Client: The target is large ribosomal subunit protein bL19 from Cutibacterium acnes.

Target sequence: MSNIIDEIDKASMRDDIPEFRPGDSVKVHVKVVEGSRTRVQVFSGIVISRTGGGVQESFTVRKLSFGTGVERTFPLHSPIIDKIEVDRHGAVRRAKLYYLRGRRGKAAKIKERGSAR

Starting minibinder: DEEVEVGTATFVDDDGTELILVVWLVNGKLAELTIIIVDKNGKTTTIVLPIDEEKDTPDSIIEKIRNFLKGVPDKEFVQDFLDFTYDVLKELFQ

Structure prediction before any mutation:
């Protein structure tokens, strides 16, 4: 028998939110209302925080733009979000992942989220 | 165009606490580190360390990170993370 709290949470939460964790690269498509029209702005960066839980969860994305750090915090299930794209490969243009090449032989390799080393 | 490269490494201890290193390169040059603590309940605490290659050294940066991690109880886990981060910084400062 399903848990009634789980059923209520599912009904209150969006089902189009991808799985992502702190450290992931994302593109957040944000609806912006200007008078009578709605347009979409894209904010791309690394997830540096996820706080709260369930329908009240929020997350913060940080990017570097022309030498300046810019952060935005979004409610995860907010209807103002058009969509979230998780782009672990596309966010690293012409990437040379120097640190990955330097840590052979230790259990300090890059791990999938939540994995034990 | 600005070339931004980002890389991440995640360490997880036995109780599910995570330490995440985020390394930002701008035009091939180390620009910033972000360190994220995710506690066993999923609460995140984050520090952003912009890098000044003229003033910062791997040692000075590690001391800042050590201070940030002073509240993480598993000191061996913290030291493993610091050792890895130091090696990354040494590679990037060469």
């Amino acid at each position: 028998m399903s848990n009634i709290i789980d059923e209520i949470d599912k009904a209150s939460m969006r089902d189009d939110i991808p799985e992502f964790r702190p450290g992931d690269s994302v593109k957040v498509h944000v609806k912006v209302v200007e008078g009578s029209r709605t347009r979409v702005q894209v904010f791309s960066g690394i997830v540096i925080s996820r706080t709260g839980g369930g329908v009240q969860e929020s997350f913060t994305v940080r990017k570097l733009s022309f030498g300046t750090g810019v952060e935005r915090t979004f409610p995860l299930h907010s209807p103002i979000i058009d969509k979230i794209e998780v782009d672990r490969h596309g966010a690293v243009r012409r990437a040379k992942l120097y640190y990955l090449r330097g840590r052979r032989g230790k259990a300090a390799k890059i791990k999938e989220r939540g994995s034990a080393r | 165009d600005e070339e931004v490269e980002v890389g991440t490494a995640t360490f997880v201890d036995d109780d599910g606490t995570e330490l995440i290193l985020v390394v930002w390169l701008v035009n091939g040059k180390l620009a910033e580190l972000t360190i994220i603590i995710v506690d066993k309940n999923g609460k995140t605490t984050t520090i952003v360390l912009p890098i000044d290659e003229e003033k910062d050294t791997p040692d000075s940066i590690i001391e800042k990170i050590r201070n940030f991690l002073k509240g993480v109880p598993d000191k061996e886990f913290v030291q493993d993370f610091l050792d890895f981060t130091y090696d990354v910084l040494k590679e990037l400062f060469q």

Consultant: Every structure and outcome here is computed rather than measured.

Client: The first mutant has binder edits Glu5→Met in strand 1, Val48→Glu in strand 4 and Phe84→Asp in helix 2. Val48 rests against target Arg62; the others graze the target. How does predicted affinity compare with the start?

Consultant: It matches closely, so the starting design stays. Glu48 forms a salt bridge with target Arg62 but approaches target Glu71, so attraction and repulsion may cancel.

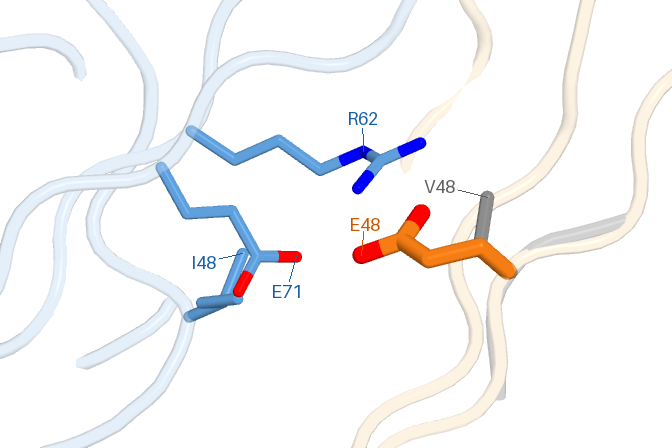
Val48→Glu near target Arg62 and Glu71, with the old side chain overlaid in gray, the new one orange and target residues blue. Each close-up shows one of several predicted models, with close polar atoms joined by dashes; the text goes by what most predictions agree on, which may be fewer bonds.

Client: Consider Val4→Glu and Thr8→Leu in strand 1, with Val88→Phe in helix 2. Val4 brushes target Leu64, Thr8 brushes target Gly23 and Ile110, and Val88 lacks steady contact. Is predicted binding raised, lowered or preserved?

Consultant: Lowered. No reliable bound arrangement emerges, so contacts cannot explain why.

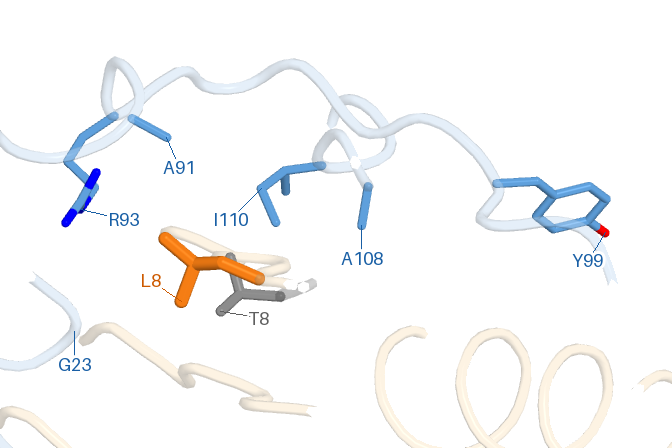
Thr8→Leu with target Gly23, Ala91 and Ile110.

Client: Would Glu5→Thr, Gly7→His and Val48→Ile give a stronger or weaker predicted binder? In strand 1, Glu5 skims target Arg93 and Arg94, and Gly7 skims target Leu97; Val48 meets target Arg62.

Consultant: Stronger, making this the best design so far. The binder shifts, His7 lies against target Ile110 and Glu112, and binder Ile48 keeps the arginine contact. Giving position 7 a side chain may help, though no edit is isolated.

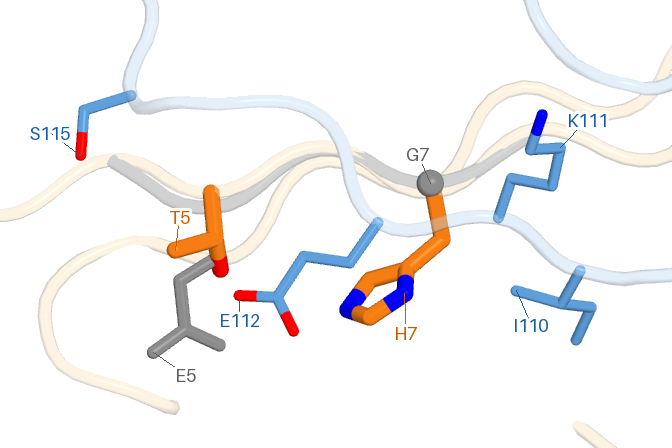
Gly7→His and Glu5→Thr near target Ile110 and Glu112, with the old binder overlaid.

Client: Is the predicted effect of His7→Met, Ile20→Ser and Glu76→Val positive, negative or null? His7 has those contacts, Ile20 in strand 2 touches target Pro22, and Glu76 in helix 2 has no partner.

Consultant: Null, so none is kept. Met7 meets target Tyr99 and Ser20 hardly reaches the proline. New salt bridges from the binder's N-terminus to target Arg103 and Arg104 may compensate.

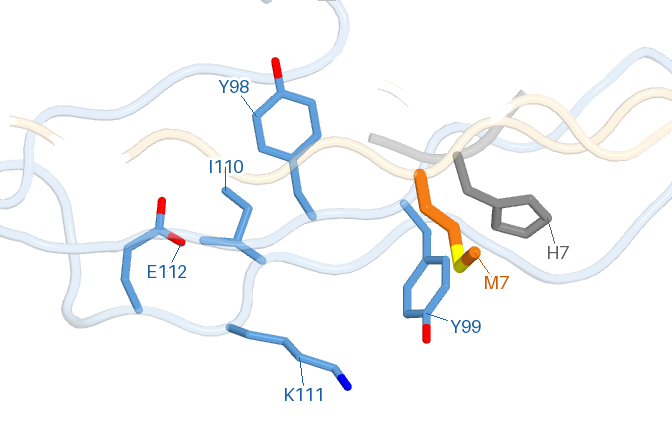
His7→Met with target Tyr99, Ile110 and Glu112.

Client: How does Thr34→Ile compare with the best design so far? This strand 3 threonine lightly touches target Ile48 and Arg62.

Consultant: Its predicted affinity falls short. Ile34 settles against target Ile48, but the binder moves, and its Glu2 loses target Phe66 and Gly67. The extra bulk may cost more than it gains.

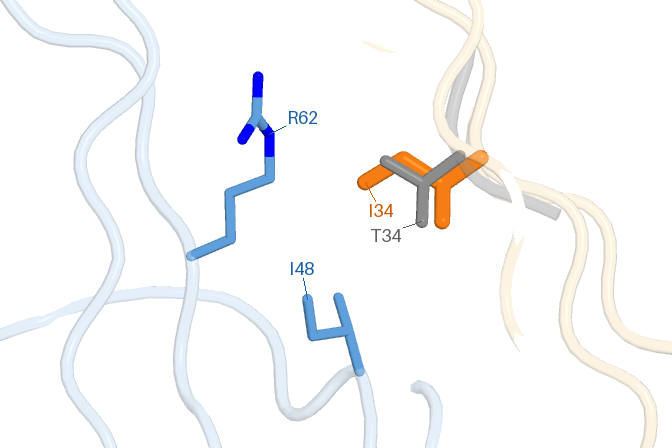
Thr34→Ile beside target Ile48 and Arg62.

Client: Consider Thr10→Arg and Val12→Leu in strand 1, with Val38→Ile in strand 3. Thr10 grazes target Ala91 and Lys109; the valines contact target Arg93 and Pro22, respectively. What happens to predicted binding?

Consultant: It is preserved, and the edits are dropped. Arg10 pairs with target Asp24 but sits near target Arg21, plausibly offsetting the gain. Leu12 makes little contact, and Ile38 keeps the proline.

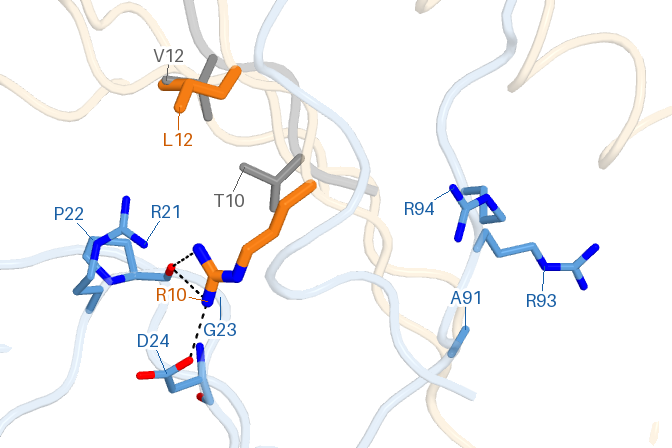
Thr10→Arg and Val12→Leu with target Arg21, Asp24 and Arg93.

Client: Binder Phe11, in strand 1, has no lasting contact. Would Phe11→Leu be stronger or weaker?

Consultant: Neither; predicted binding is comparable, so Phe11 stays. Leu11 reaches target Ala108 while binder Glu32 slips off target Leu64, perhaps an even trade.

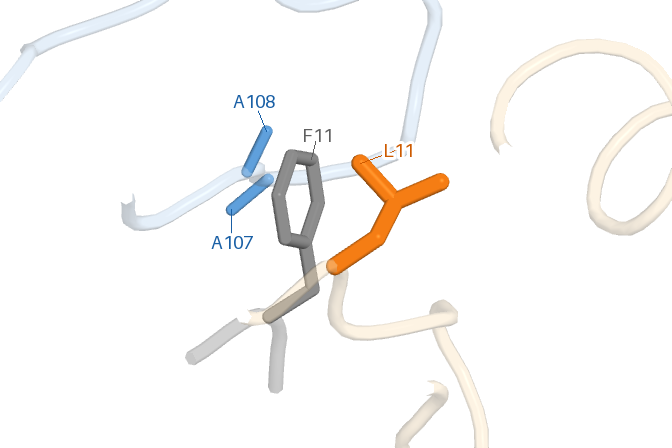
Phe11→Leu near target Ala107 and Ala108.

Client: Binder Asp87, in helix 2, also lacks a partner. Is the predicted effect of Asp87→Trp positive, negative or null?

Consultant: Negative. Trp87 leans on target Ala95 and Lys96, but binder Val38 and Thr44 leave target Pro22. The large ring may draw the sheet out of position.

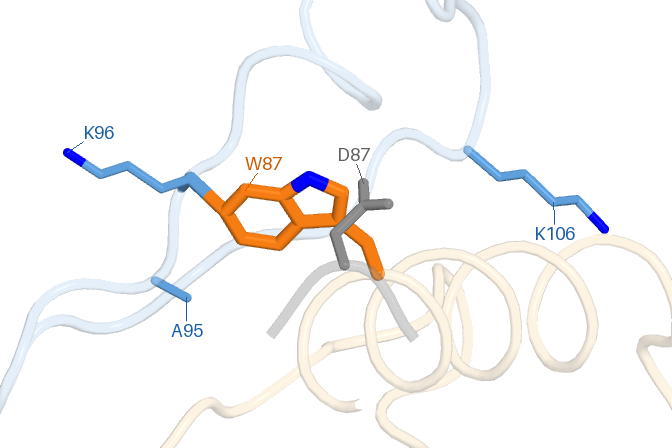
Asp87→Trp near target Ala95 and Lys96.

Client: How does the mutant with Ala9→Phe, Thr10→Ser and Ile47→Leu compare? In strand 1, Ala9 touches target Ile110 and Thr10 has only glancing contacts; Ile47 in strand 4 has no steady ones.

Consultant: It is predicted to outperform the best design so far, and replaces it. Phe9 meets target Glu112, while binder Val6, Thr8 and Ser10 form backbone hydrogen bonds with target Ala116, Arg113 and Lys111, respectively. Leu47 stays clear. This strand pairing probably explains the gain, though the edits cannot be separated.

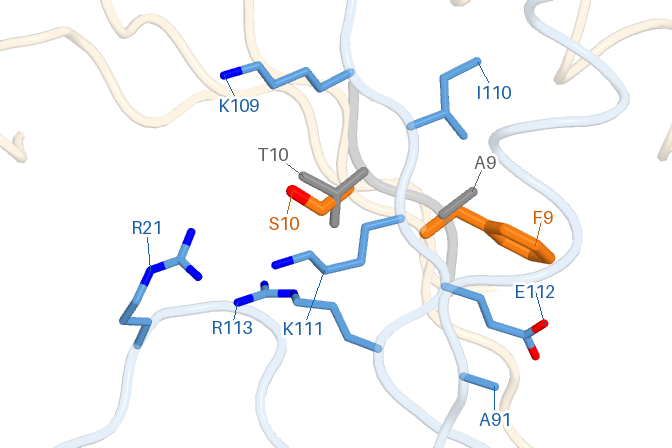
Thr10→Ser and Ala9→Phe with target Lys111, Glu112 and Arg113.

Client: Consider the loop edits Glu2→Met and Asp14→Gln, with Ile48→Gln. Glu2 hydrogen-bonds to the target backbone at Phe66 and Gly67, Asp14 skims target Lys106 and Ala107, and binder Ile48 touches target Arg62. Does predicted binding rise, fall or hold?

Consultant: It falls. Gln48 hydrogen-bonds to target Arg62 and Glu71, but Met2 offers only nonpolar contact and the strand pairing frays. Either loss could be responsible.

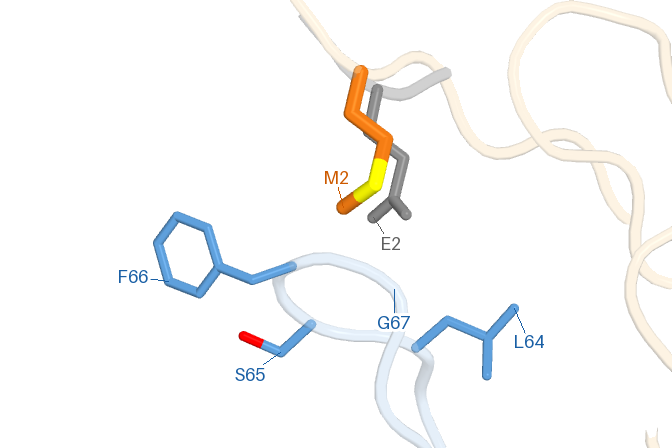
Glu2→Met beside target Phe66 and Gly67.

Client: Would Val26→Leu, Thr46→Val and Phe84→Tyr be stronger or weaker? Val26 in strand 2 brushes target Leu64, Thr46 in strand 4 hydrogen-bonds to target Ile48's backbone, and Phe84 contacts target Tyr98.

Consultant: Neither, by prediction, so none is kept. Leu26 remains peripheral and Tyr84 meets target Leu97. Val46 trades the hydrogen bond for nonpolar contact with target Ile48, which may serve similarly.

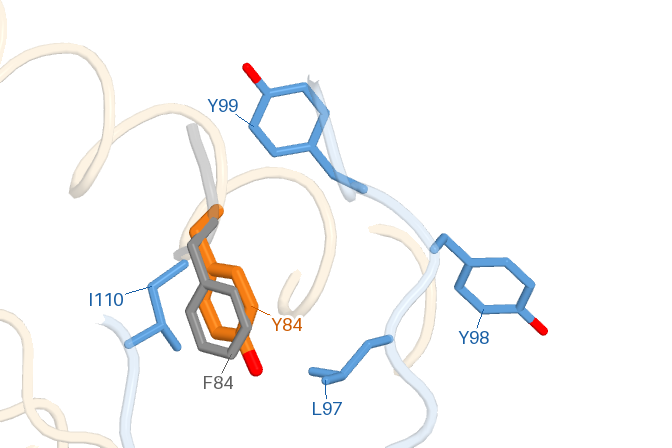
Phe84→Tyr with target Leu97 and Tyr98.

Client: Binder Val88 still has no steady contact. Is the predicted effect of Val88→Lys positive, negative or null?

Consultant: Slightly positive, and this becomes the best design so far. Lys88 has no regular partner either, so contacts do not explain the gain.

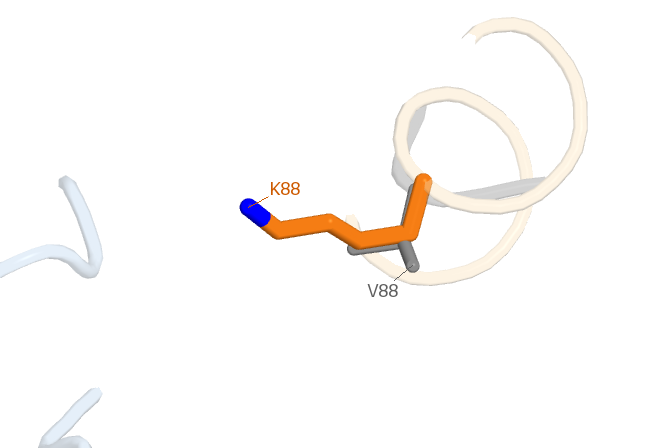
Val88→Lys, with no target residue close enough to draw.

Client: How does the mutant with His7→Thr, Glu18→Arg and Glu32→Ala compare? His7 hydrogen-bonds to target Glu112 and Ser115. Glu18 in strand 2 forms salt bridges with target Arg21 and Arg113, as does Glu32 in strand 3 with target Arg62.

Consultant: Its predicted affinity falls far short. Arg18 faces the like-charged target Arg21, Ala32 loses contact, Thr7 moves to target Lys111, and strand pairing is disrupted. Removing acids from this arginine-rich surface is a likely cause.

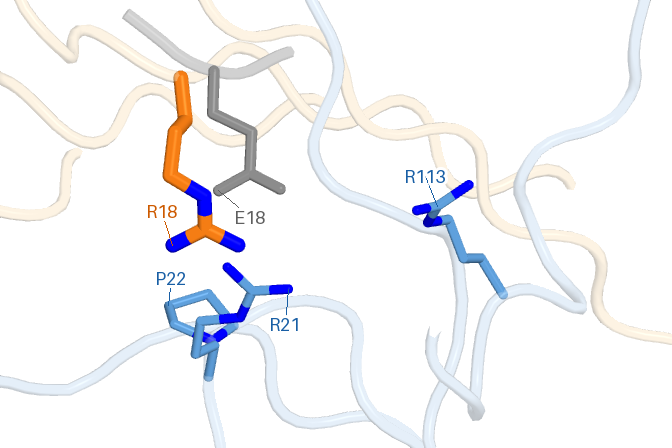
Glu18→Arg with target Arg21 and Arg113.

Client: Consider His7→Asp, Ser10→Tyr and Trp24→Met. His7 has those hydrogen bonds, Ser10 pairs with target Lys111, and Trp24 in strand 2 covers target Ile46, Arg62, Lys63 and Leu64. Is predicted binding raised, lowered or preserved?

Consultant: Lowered greatly. Asp7 makes scant contact, Tyr10 pairs instead with target Ala91 and Arg93, and Met24 retains only target Ile46 and Leu64. A displaced strand and the loss of tryptophan's broad ring may both contribute.

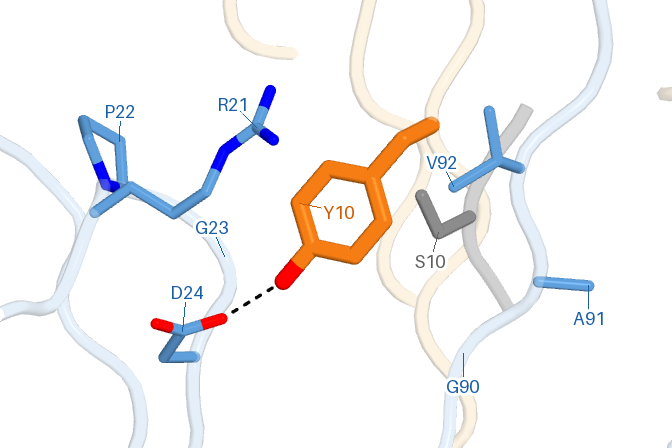
Ser10→Tyr near target Arg21, Asp24 and Ala91.

Client: Would Thr5→Asp, Phe9→Ala and Lys88→Val be stronger or weaker? Thr5 grazes target Ala116, Phe9 rests on target Glu112, and Lys88 is free.

Consultant: Weaker, by prediction. Asp5 forms a salt bridge with target Lys96 and Val88 meets target Arg104, but Ala9 hardly touches anything and binder Val6 loses its backbone pairing. The phenylalanine may help seat strand 1, although this mutant also undoes the slightly favorable lysine.

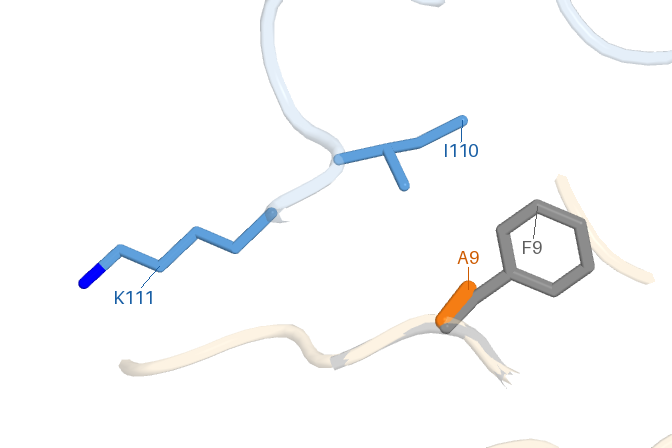
Phe9→Ala near target Ile110 and Lys111, with the old binder overlaid.

Client: Is the predicted effect of Phe9→Arg, Ser10→Phe and Glu76→Asp positive, negative or null? Phe9 and Ser10 lie along target Lys111 to Arg113, and Glu76 now forms a salt bridge with target Arg104.

Consultant: Negative. Arg9 gains a salt bridge with target Glu112, but Phe10 turns to target Gly23, His89 and Val92, and Asp76 to target Tyr98. Lost backbone pairing may outweigh the new charge pair.

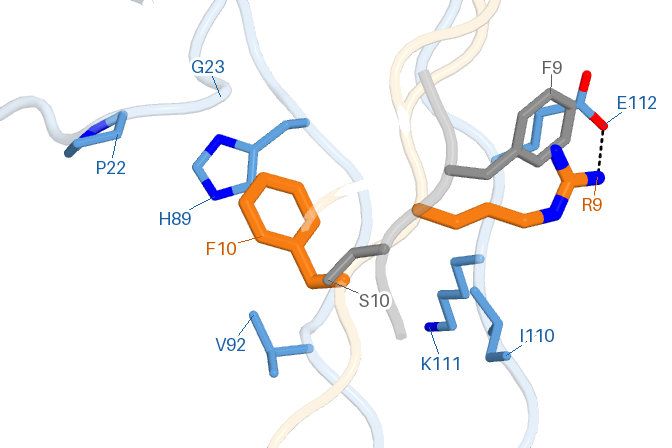
Ser10→Phe and Phe9→Arg with target His89, Val92 and Glu112.

Client: How does Asp80→Leu compare with the best design so far? This helix 2 aspartate just reaches target Leu100.

Consultant: Predicted affinity matches closely, so Asp80 stays. Leu80 nestles against target Leu100 and Ala108, while binder His7 loses its hydrogen bonds, possibly balancing the gain.

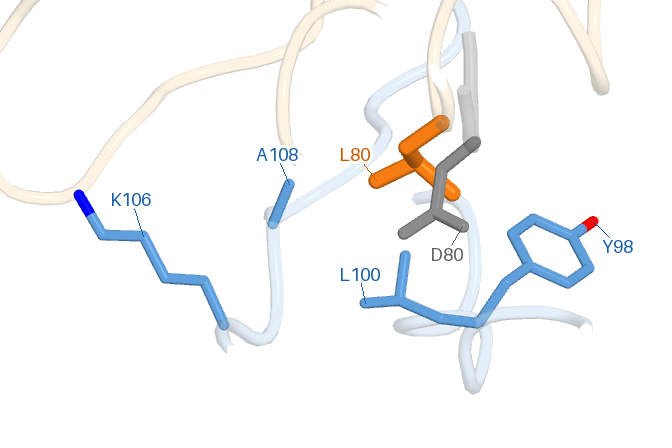
Asp80→Leu near target Leu100 and Ala108.

Client: Consider Thr5→Asp, Ser10→Thr and Gln79→Lys. Thr5 brushes target Ala116, Ser10 contacts target Lys111 and Arg113, and Gln79 in helix 2 has no partner. Does predicted binding rise, fall or hold?

Consultant: It falls. Asp5 finds no partner, Lys79 approaches the like-charged target Lys106, and Thr10 pairs with target Ala91 and Arg93. Even an added methyl group may redirect the strand, though repulsion could also matter.

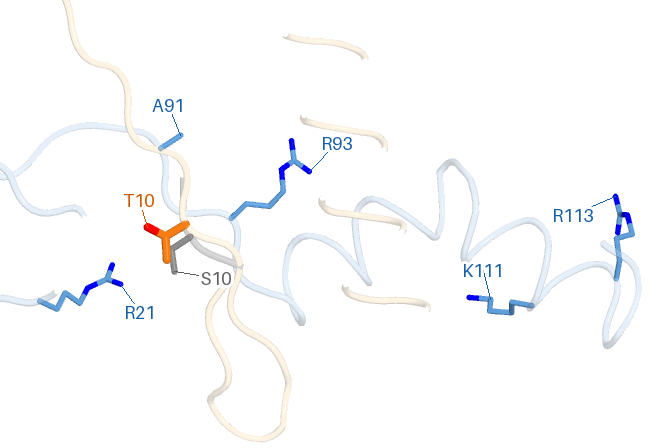
Ser10→Thr with target Ala91, Arg93, Lys111 and Arg113.

Client: Which design is best overall?

Consultant: The one carrying Glu5→Thr, Gly7→His, Ala9→Phe, Thr10→Ser, Ile47→Leu, Val48→Ile and Val88→Lys. It is predicted to bind far better than the start, with moderate confidence in the modelled interface.

Final sequence: DEEVTVHTFSFVDDDGTELILVVWLVNGKLAELTIIIVDKNGKTTTLILPIDEEKDTPDSIIEKIRNFLKGVPDKEFVQDFLDFTYDKLKELFQ

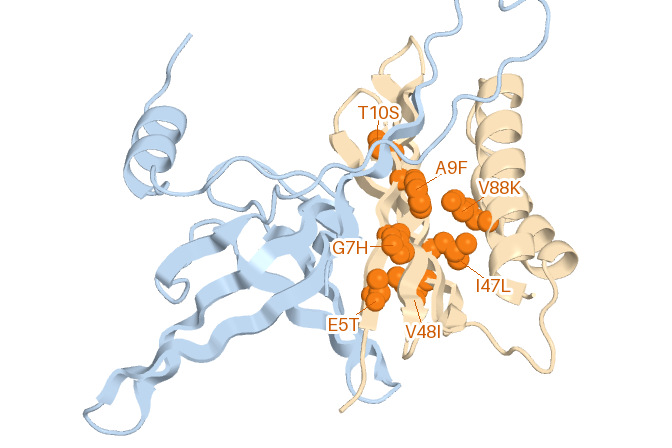
The final complex, with the target pale blue, the binder pale orange and side chains that differ from the start as orange spheres.

Client: What does this target want from a binder?

Consultant: The predictions favor pairing the backbone of binder strand 1 with target Lys111 to Ala116. That works best with histidine at 7, phenylalanine at 9 and a small serine at 10, though none is tested alone.

They also favor acidic binder residues at 18 and 32, facing target Arg21, Arg113 and Arg62, and at 2, bonding to the target backbone at Phe66 and Gly67. A broad aromatic at binder position 24 covers target Ile46 and Leu64, while nonpolar binder residues at 20, 36 and 38 surround target Pro22.

They disfavor a positive charge at binder position 18, enlarging Ser10, and added bulk at 34 or 87, although the first two lessons rest on combined edits. A new local contact seems worth little when it pulls the binder away from those it already has.